The target is the large ribosomal subunit protein uL22 from Campylobacter fetus subsp. fetus. Its binding site is a mostly helical surface with adjoining loops, where hydrophobic side chains lie among polar and acidic ones. The binder is a 63-residue minibinder with four helices.

Target sequence: MSRAIIKFIRLSPTKARLIADEVQGMNAELALASLSFMPNRGAKYIASAISSAVANGGFEPEEVVVKSCRVDAGPVLKRFRPRARGSASRIRKPTSHILVEVSKPESKEA

Starting binder sequence: PDFEEIIKKLSPEGKKIVERMQEIKENGSEEQIEKLEELVKRRKSKKEVKKFKRLLKRILADQ

Here is the predicted structure of the unmutated complex.
Amino acid sequence: MSRAIIKFIRLSPTKARLIADEVQGMNAELALASLSFMPNRGAKYIASAISSAVANGGFEPEEVVVKSCRVDAGPVLKRFRPRARGSASRIRKPTSHILVEVSKPESKEA
Amino acid sequence: PDFEEIIKKLSPEGKKIVERMQEIKENGSEEQIEKLEELVKRRKSKKEVKKFKRLLKRILADQ
């Protein structure tokens, strides 16, 4: 088993979890291929996390499955635009942390 | 990292899957879809294949 965490991605936890659920339990290679065709903004972040988890374990993507893809809420970034006196705006930018664990599939027949 | 970098790290089988998905997305026929599904069935469990088929239908329907 190996894992990777990508922190502080600029994607809401709700949106990230939708994508995480799609890849949960899939073969990592198949998940990466499928993510490349998804229209969601977060697909590349989750794909990067899967790729990192595979590399960290020294696996090939084809031999492991996405055992777990979890999304934690990160800090909400609050920004001001102090450009001129008396002019300010607030922008809220949610962030997420993505933890991916990959492992070889368990033998069912042994 | 860009998807191009990620796809570069896939096995030859994985790269073929990506190529077939791209062809199907652009001008797919049922025959091409069946070939892709057969390619996936070779090394994946029934559960993984079933999930992939469902996801592929959603991607193509979003066309």

In the starting complex, binder helix 1 lies against target L32, L35, S36 and A47, and the following loop hydrogen-bonds to target E29 and E62. Helix 2 covers target A33 and F37, helix 3 reaches target L30, and helix 4 spans target E22, M26 and S34. All structures and outcomes here come from a prediction model and its scoring, not from experiment. Mutations always refer to the binder, and each candidate is built on and compared with the running best.

## Candidate 1

With L10F/E34R, predicted binding is much stronger than in the starting design. In the loop after helix 1, F10 keeps the leucine's contacts with target E29, L32 and P61 and adds target A33. Position 34, in helix 3, makes no steady contact with either side chain. The larger ring probably fills this patch better, although the two mutations are not tested separately. Binder F3 loses target K44 and binder I6 loses target A47. Both mutations are carried forward.

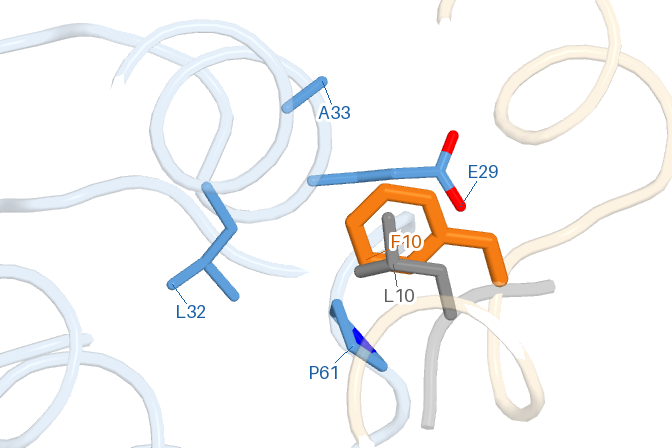
L10F beside target E29, L32, A33 and P61, with the old side chain in gray, the new one in orange and target residues in blue. Each close-up shows one of several predicted models, with close polar atoms joined by dashes; some don't hold up in repeat predictions, and the text doesn't count them.

## Candidate 2

F3Y/F52V/R54N/I59T decreases predicted affinity, and the running best stands. In helix 1, Y3 loses the contact with target L35. In helix 4, N54 replaces a salt bridge to target E22 with a hydrogen bond and packing, T59 gives up target S34, and V52 still touches target L30. Binder V18 and Q22 also leave target F37. A few contacts form elsewhere, but they apparently do not offset the lost packing and charge pairing.

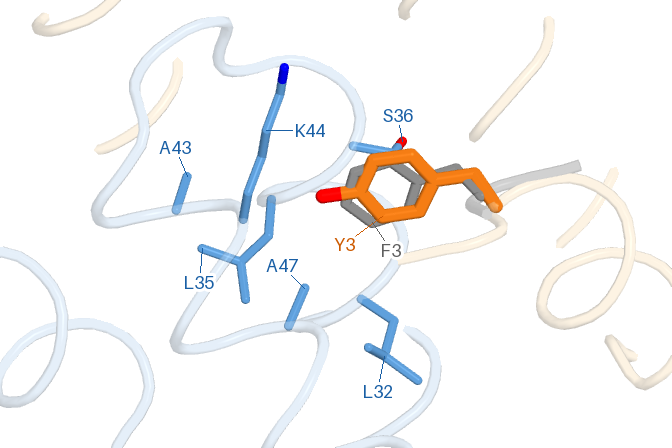
F3Y with nearby target residues, including L35, S36 and A47.

## Candidate 3

The F3Q/M21I candidate is expected to be a weaker binder and is set aside. Binder F3 rests on target L35, S36 and A47, whereas glutamine retains only the serine contact. In helix 2, I21 keeps target F37 but loses target A33. Both positions shed nonpolar contacts, so either could account for the decline.

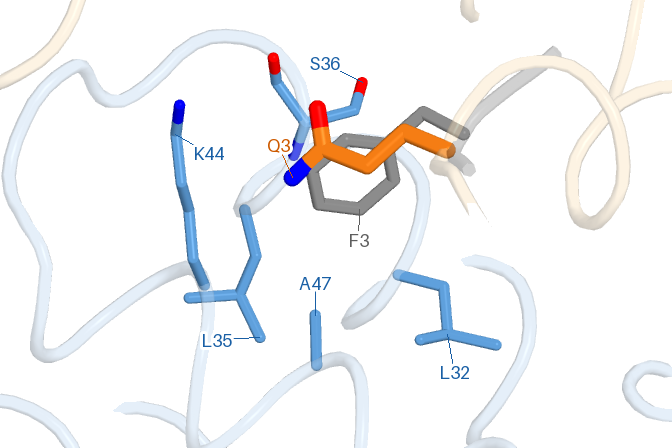
F3Q among target L32, L35, S36, K44 and A47.

## Candidate 4

F3Q/G14N is far inferior by the score and is not kept. The binder can no longer be placed reliably, so its new contacts are unknown. In the running best, the backbone of G14 in helix 2 hydrogen-bonds to target E29. Because F3Q accompanies a smaller loss in candidate 3, G14N is a likely contributor, perhaps because this close approach leaves little room for a side chain.

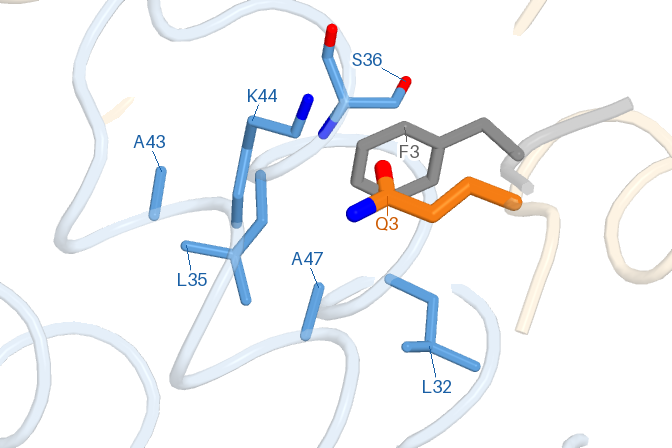
F3Q and the target surface around L35, S36, A43 and A47.

## Candidate 5

The modelled interaction gets stronger with E13I/M21L/K44Y/R58M, which becomes the running best. In helix 4, M58 settles against target M38, which the arginine only grazed, and binder K51 and R54 gain packing on target E22. L21 retains target A33 and F37, and Y44, in the loop before helix 4, retains target N27 and L30. I13 in helix 2 just brushes target E29, while binder F3 loses target L35. A closer fit of helix 4 is a plausible cause, but no single mutation can be credited.

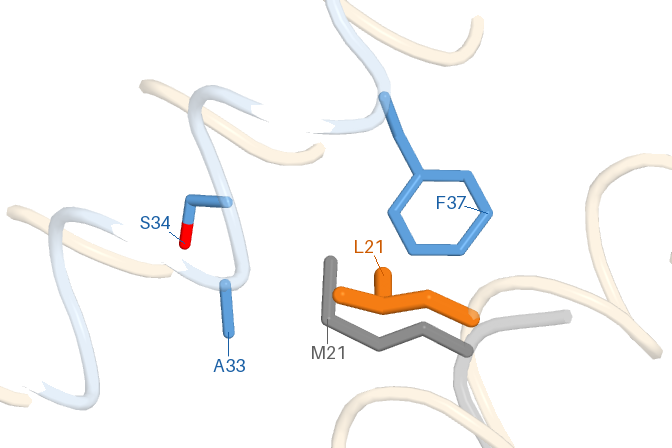
M21L next to target A33, S34 and F37.

## Candidate 6

E23R/K50R leaves predicted binding essentially unchanged, and neither mutation is retained. Position 23 in helix 2 and position 50 in helix 4 have no lasting contact with the target before or after, which may explain why even a charge reversal is tolerated.

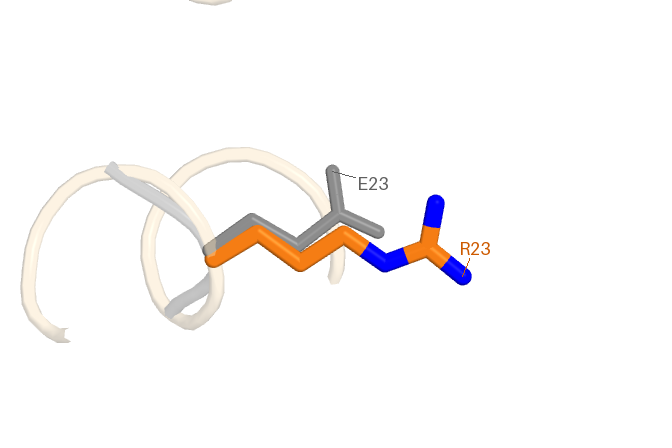
E23R, with no target residue near enough to be drawn.

## Candidate 7

Predicted affinity decreases sharply with I6Q/V40E, and the pair is dropped. In the running best, I6 in helix 1 touches target S51 and V40 in helix 3 touches target L30. The candidate has no dependable pose to compare. Burying a carboxylate against leucine would be costly, although the polar replacement at position 6 may also contribute.

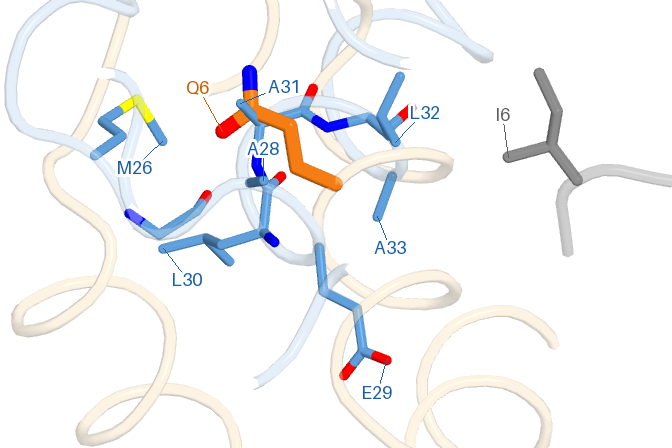
I6Q, with the variant laid onto the earlier design's pose, near target M26 through A33.

## Candidate 8

K9E/F10D makes the modelled interaction much weaker, so the running best is unchanged. D10 holds none of the ring's contacts with target E29, L32, A33 and P61, and E9 in helix 1 loses a marginal contact with target E60. Binder S11 loses its backbone hydrogen bond to target E29, and binder P1 leaves the target. A new hydrogen bond from binder Y44 to target E29 is among the few gains. Lost packing and two new acids near target glutamates probably both count against it.

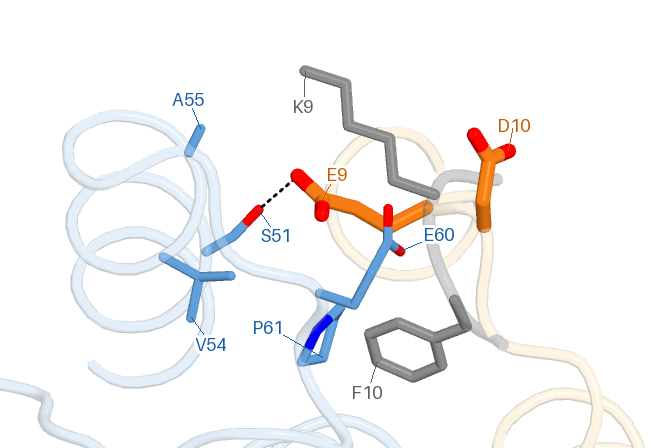
F10D and K9E, with the old binder laid onto the new pose, near target S51, V54, A55, E60 and P61.

## Candidate 9

P1Q/K51N/L55N/I59F is expected to give a much weaker binder and is discarded. At the N-terminus, Q1 loses target K44 and S48. In helix 4, K51 hydrogen-bonds to the backbone of target D21 and Q24, but the shorter N51 only touches target M26. N55 loses target E22 and M26, and F59 loses target S34 and M38 while keeping target F37. Every mutated position gives up contacts, so the cost may be shared.

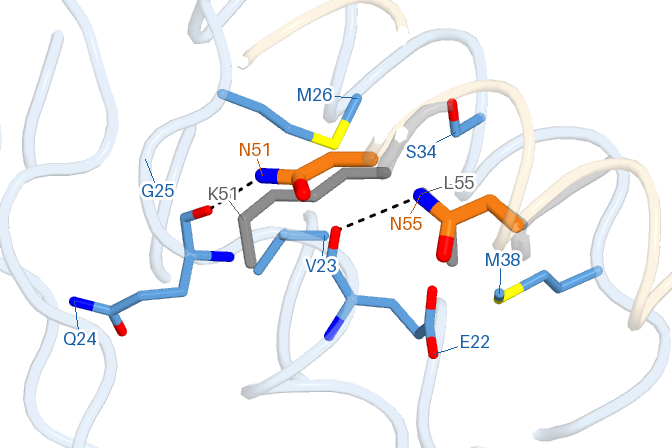
L55N and K51N facing target E22 through M26, S34 and M38.

## Candidate 10

With K25M/D62A, predicted affinity increases, and both mutations join the running best. Position 25 in helix 2 still lies against target F37, and position 62 in helix 4 against target P39. The unchanged contacts do not explain the gain. One possibility is that uncharged side chains suit these nonpolar partners better, since they cost less to withdraw from water.

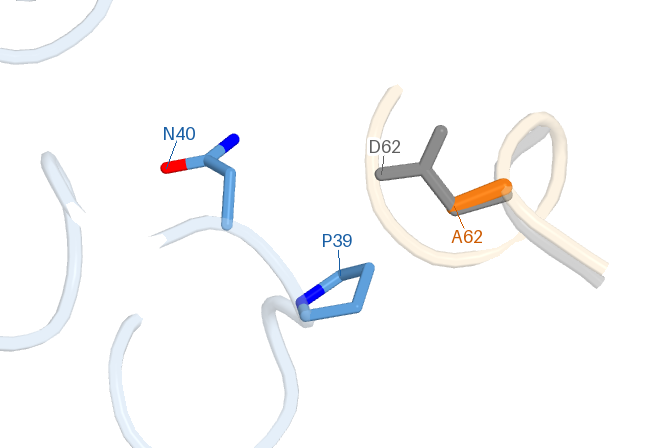
D62A beside target P39 and N40.

## Candidate 11

By the score, F3N/F10I/S11F/R54M is far inferior, and it goes no further. The model finds no convincing placement for it. The mutations remove the aromatic rings at binder positions 3 and 10, the S11 hydroxyl that hydrogen-bonds to target E29 and E62, and the R54 charge that pairs with target E22. Their separate effects cannot be resolved.

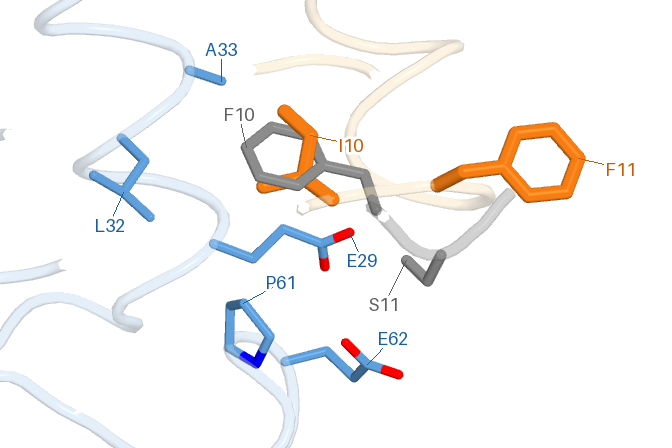
F10I and S11F with target E29, L32, A33, P61 and E62.

## Candidate 12

Predicted binding is much weaker for I17L/M25G/Y44S/E48S, which is not adopted. G25 has no side chain to reach target F37. S44 loses target N27 and only skims target L30, while S48 keeps its hydrogen bond to the target N27 backbone but loses target M26. Hydrogen bonds from binder G14 to target E29 and from binder K51 to target Q24 also disappear. L17 in helix 2 sits more firmly on target L30, but this seems too little to make up for the trimmed side chains.

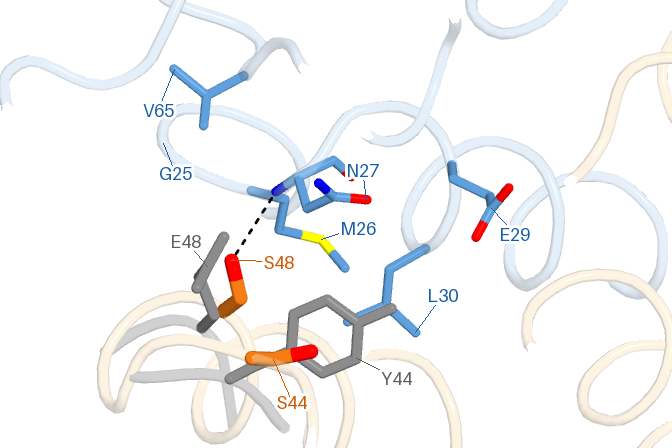
E48S and Y44S near target residues including M26, N27 and L30.

## Candidate 13

K51I/L55Y greatly weakens the modelled interaction, and the running best stays. The pose is too uncertain for new contacts to be read. Isoleucine cannot supply the lysine's hydrogen bonds to the target backbone, and tyrosine may be too bulky for the space L55 occupies among target E22, M26, S34 and M38.

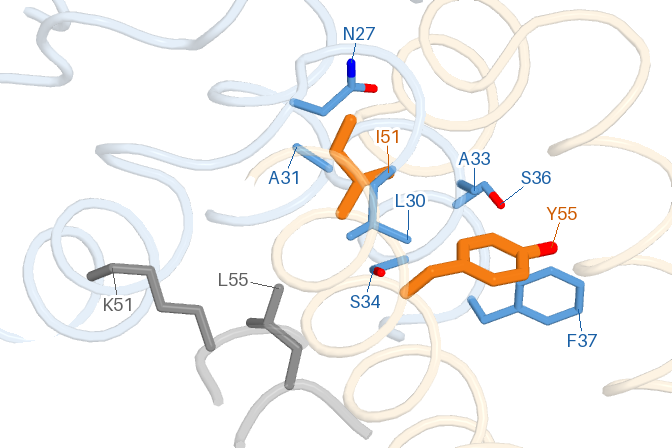
L55Y and K51I, with the variant laid onto the earlier design's pose, near target residues including L30, A33, S34 and F37.

## Candidate 14

D2S/I59Q brings a large decrease in predicted affinity and is left behind. Position 2, before helix 1, has no steady contact in either form. Q59 gains a hydrogen bond to the target S34 backbone and keeps target M38, but loses target F37. Binder P1 also loses target K44 and S48, and binder S11 its packing on target E62. The likelier cause is I59Q, whose hydrogen bond may be a poor exchange for the isoleucine's hydrophobic fit.

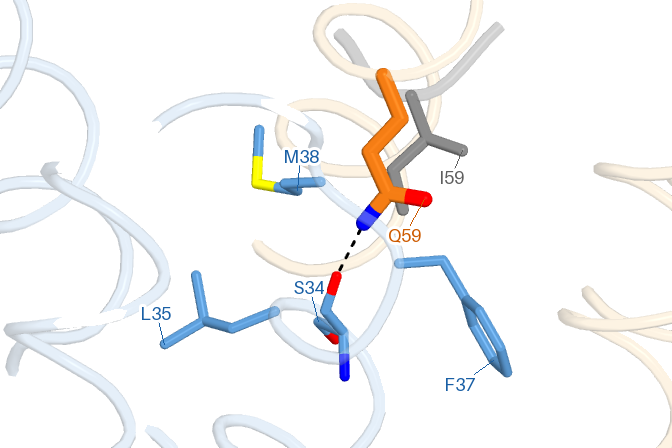
I59Q against target S34, L35, F37 and M38.

## Candidate 15

The P1H/Y44I/F52N/L55Y candidate is expected to be a far weaker binder and is not kept. No trustworthy pose emerges. In the running best, Y44 and F52 both cover target L30, so replacing both rings may break up that cluster. L55Y recurs from candidate 13, which casts suspicion on it without isolating it.

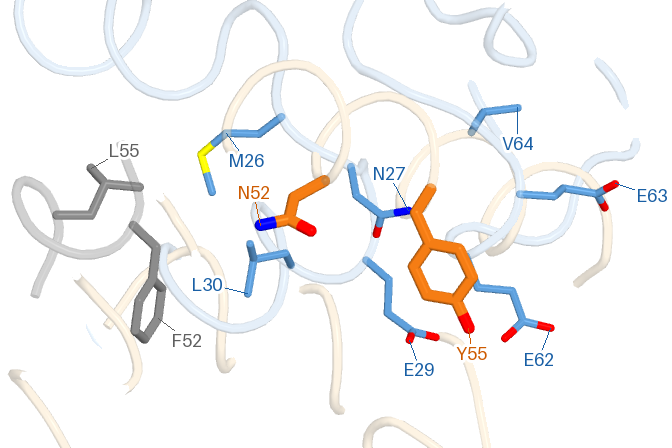
L55Y and F52N, with the variant laid onto the earlier design's pose, near target residues including M26, N27, L30 and E62.

## Candidate 16

For P1L/L21F/Y44L/F52T, predicted binding is far weaker, and the running best holds. The binder's position is again unresolved. As in candidate 15, the binder loses its terminal proline and both rings beside target L30, which suggests a shared cause. The larger F21 might also crowd target F37.

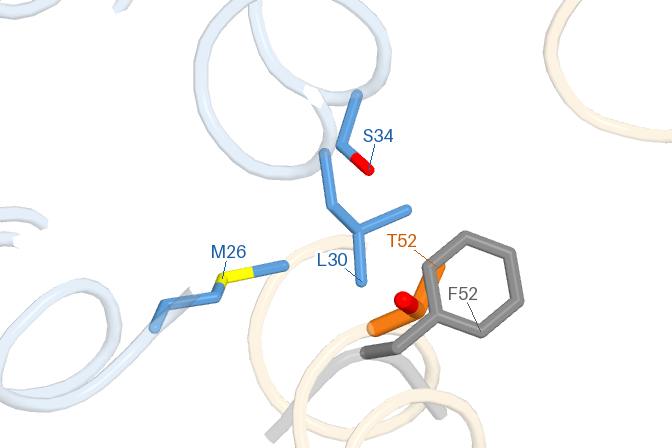
F52T with target M26, L30 and S34.

## Candidate 17

I7V/F10L/R54I/I59K is inferior by the score and is not carried forward. Returning to L10 removes the target A33 contact gained in candidate 1. I54 still touches target E22 but cannot form the salt bridge. K59 keeps target F37 and M38 and hydrogen-bonds to the target S34 backbone, while position 7 in helix 1 stays off the interface. Despite some new packing elsewhere, hydrogen bonds from binder S11 to target E62 and from binder G14 to target E29 are lost. The loosened loop and the missing charge pair are both plausible causes.

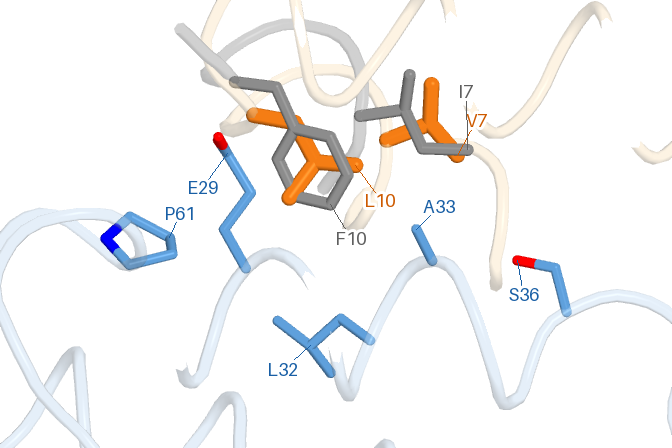
F10L and I7V near target E29, L32, A33, S36 and P61.

## Overall best design

Candidate 10 is the overall best, combining L10F/E13I/M21L/K25M/E34R/K44Y/R58M/D62A. Its interface is modelled with confidence, and its predicted binding is much stronger than that of the starting design.

Final binder sequence: PDFEEIIKKFSPIGKKIVERLQEIMENGSEEQIRKLEELVKRRYSKKEVKKFKRLLKMILAAQ

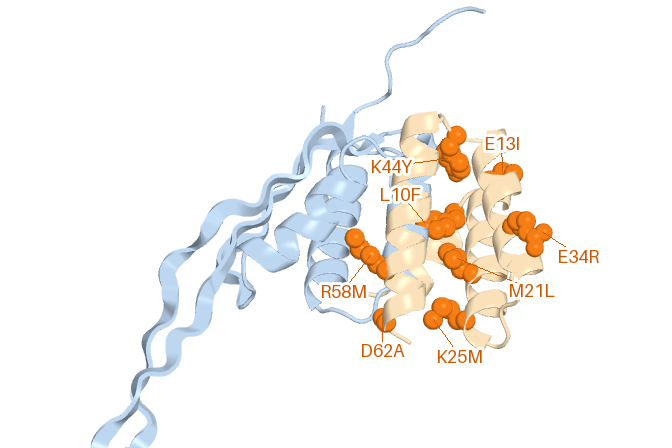
The whole final complex, with the target in pale blue, the binder in pale orange and side chains that differ from the start as orange spheres.

The predictions favor broad hydrophobic coverage of target L30 through P39, although every candidate combines mutations and so each positional preference is an inference. Phenylalanine appears to suit binder position 10, against target L32, A33 and P61, and binder position 3, against target L35 and A47. Binder V40, Y44 and F52 surround target L30, and binder V18, L21, M25 and I59 cover target F37. Nonpolar L55, M58 and A62 in the binder extend this surface over target M38 and P39.

The favored polar contacts are specific. Binder S11 and the G14 backbone hydrogen-bond to target E29, and S11 also to target E62. The long binder K51 reaches the backbone of target D21 and Q24, and binder R54 pairs with target E22.

The predictions disfavor candidates that put polar or charged side chains at binder positions 3, 10, 40, 52, 55 or 59, trim the side chains at 25 and 44, or add bulk at 14 or 55. They favor keeping the hydrogen bonds and salt bridge intact while placing well-fitting, uncharged side chains against the target's nonpolar residues.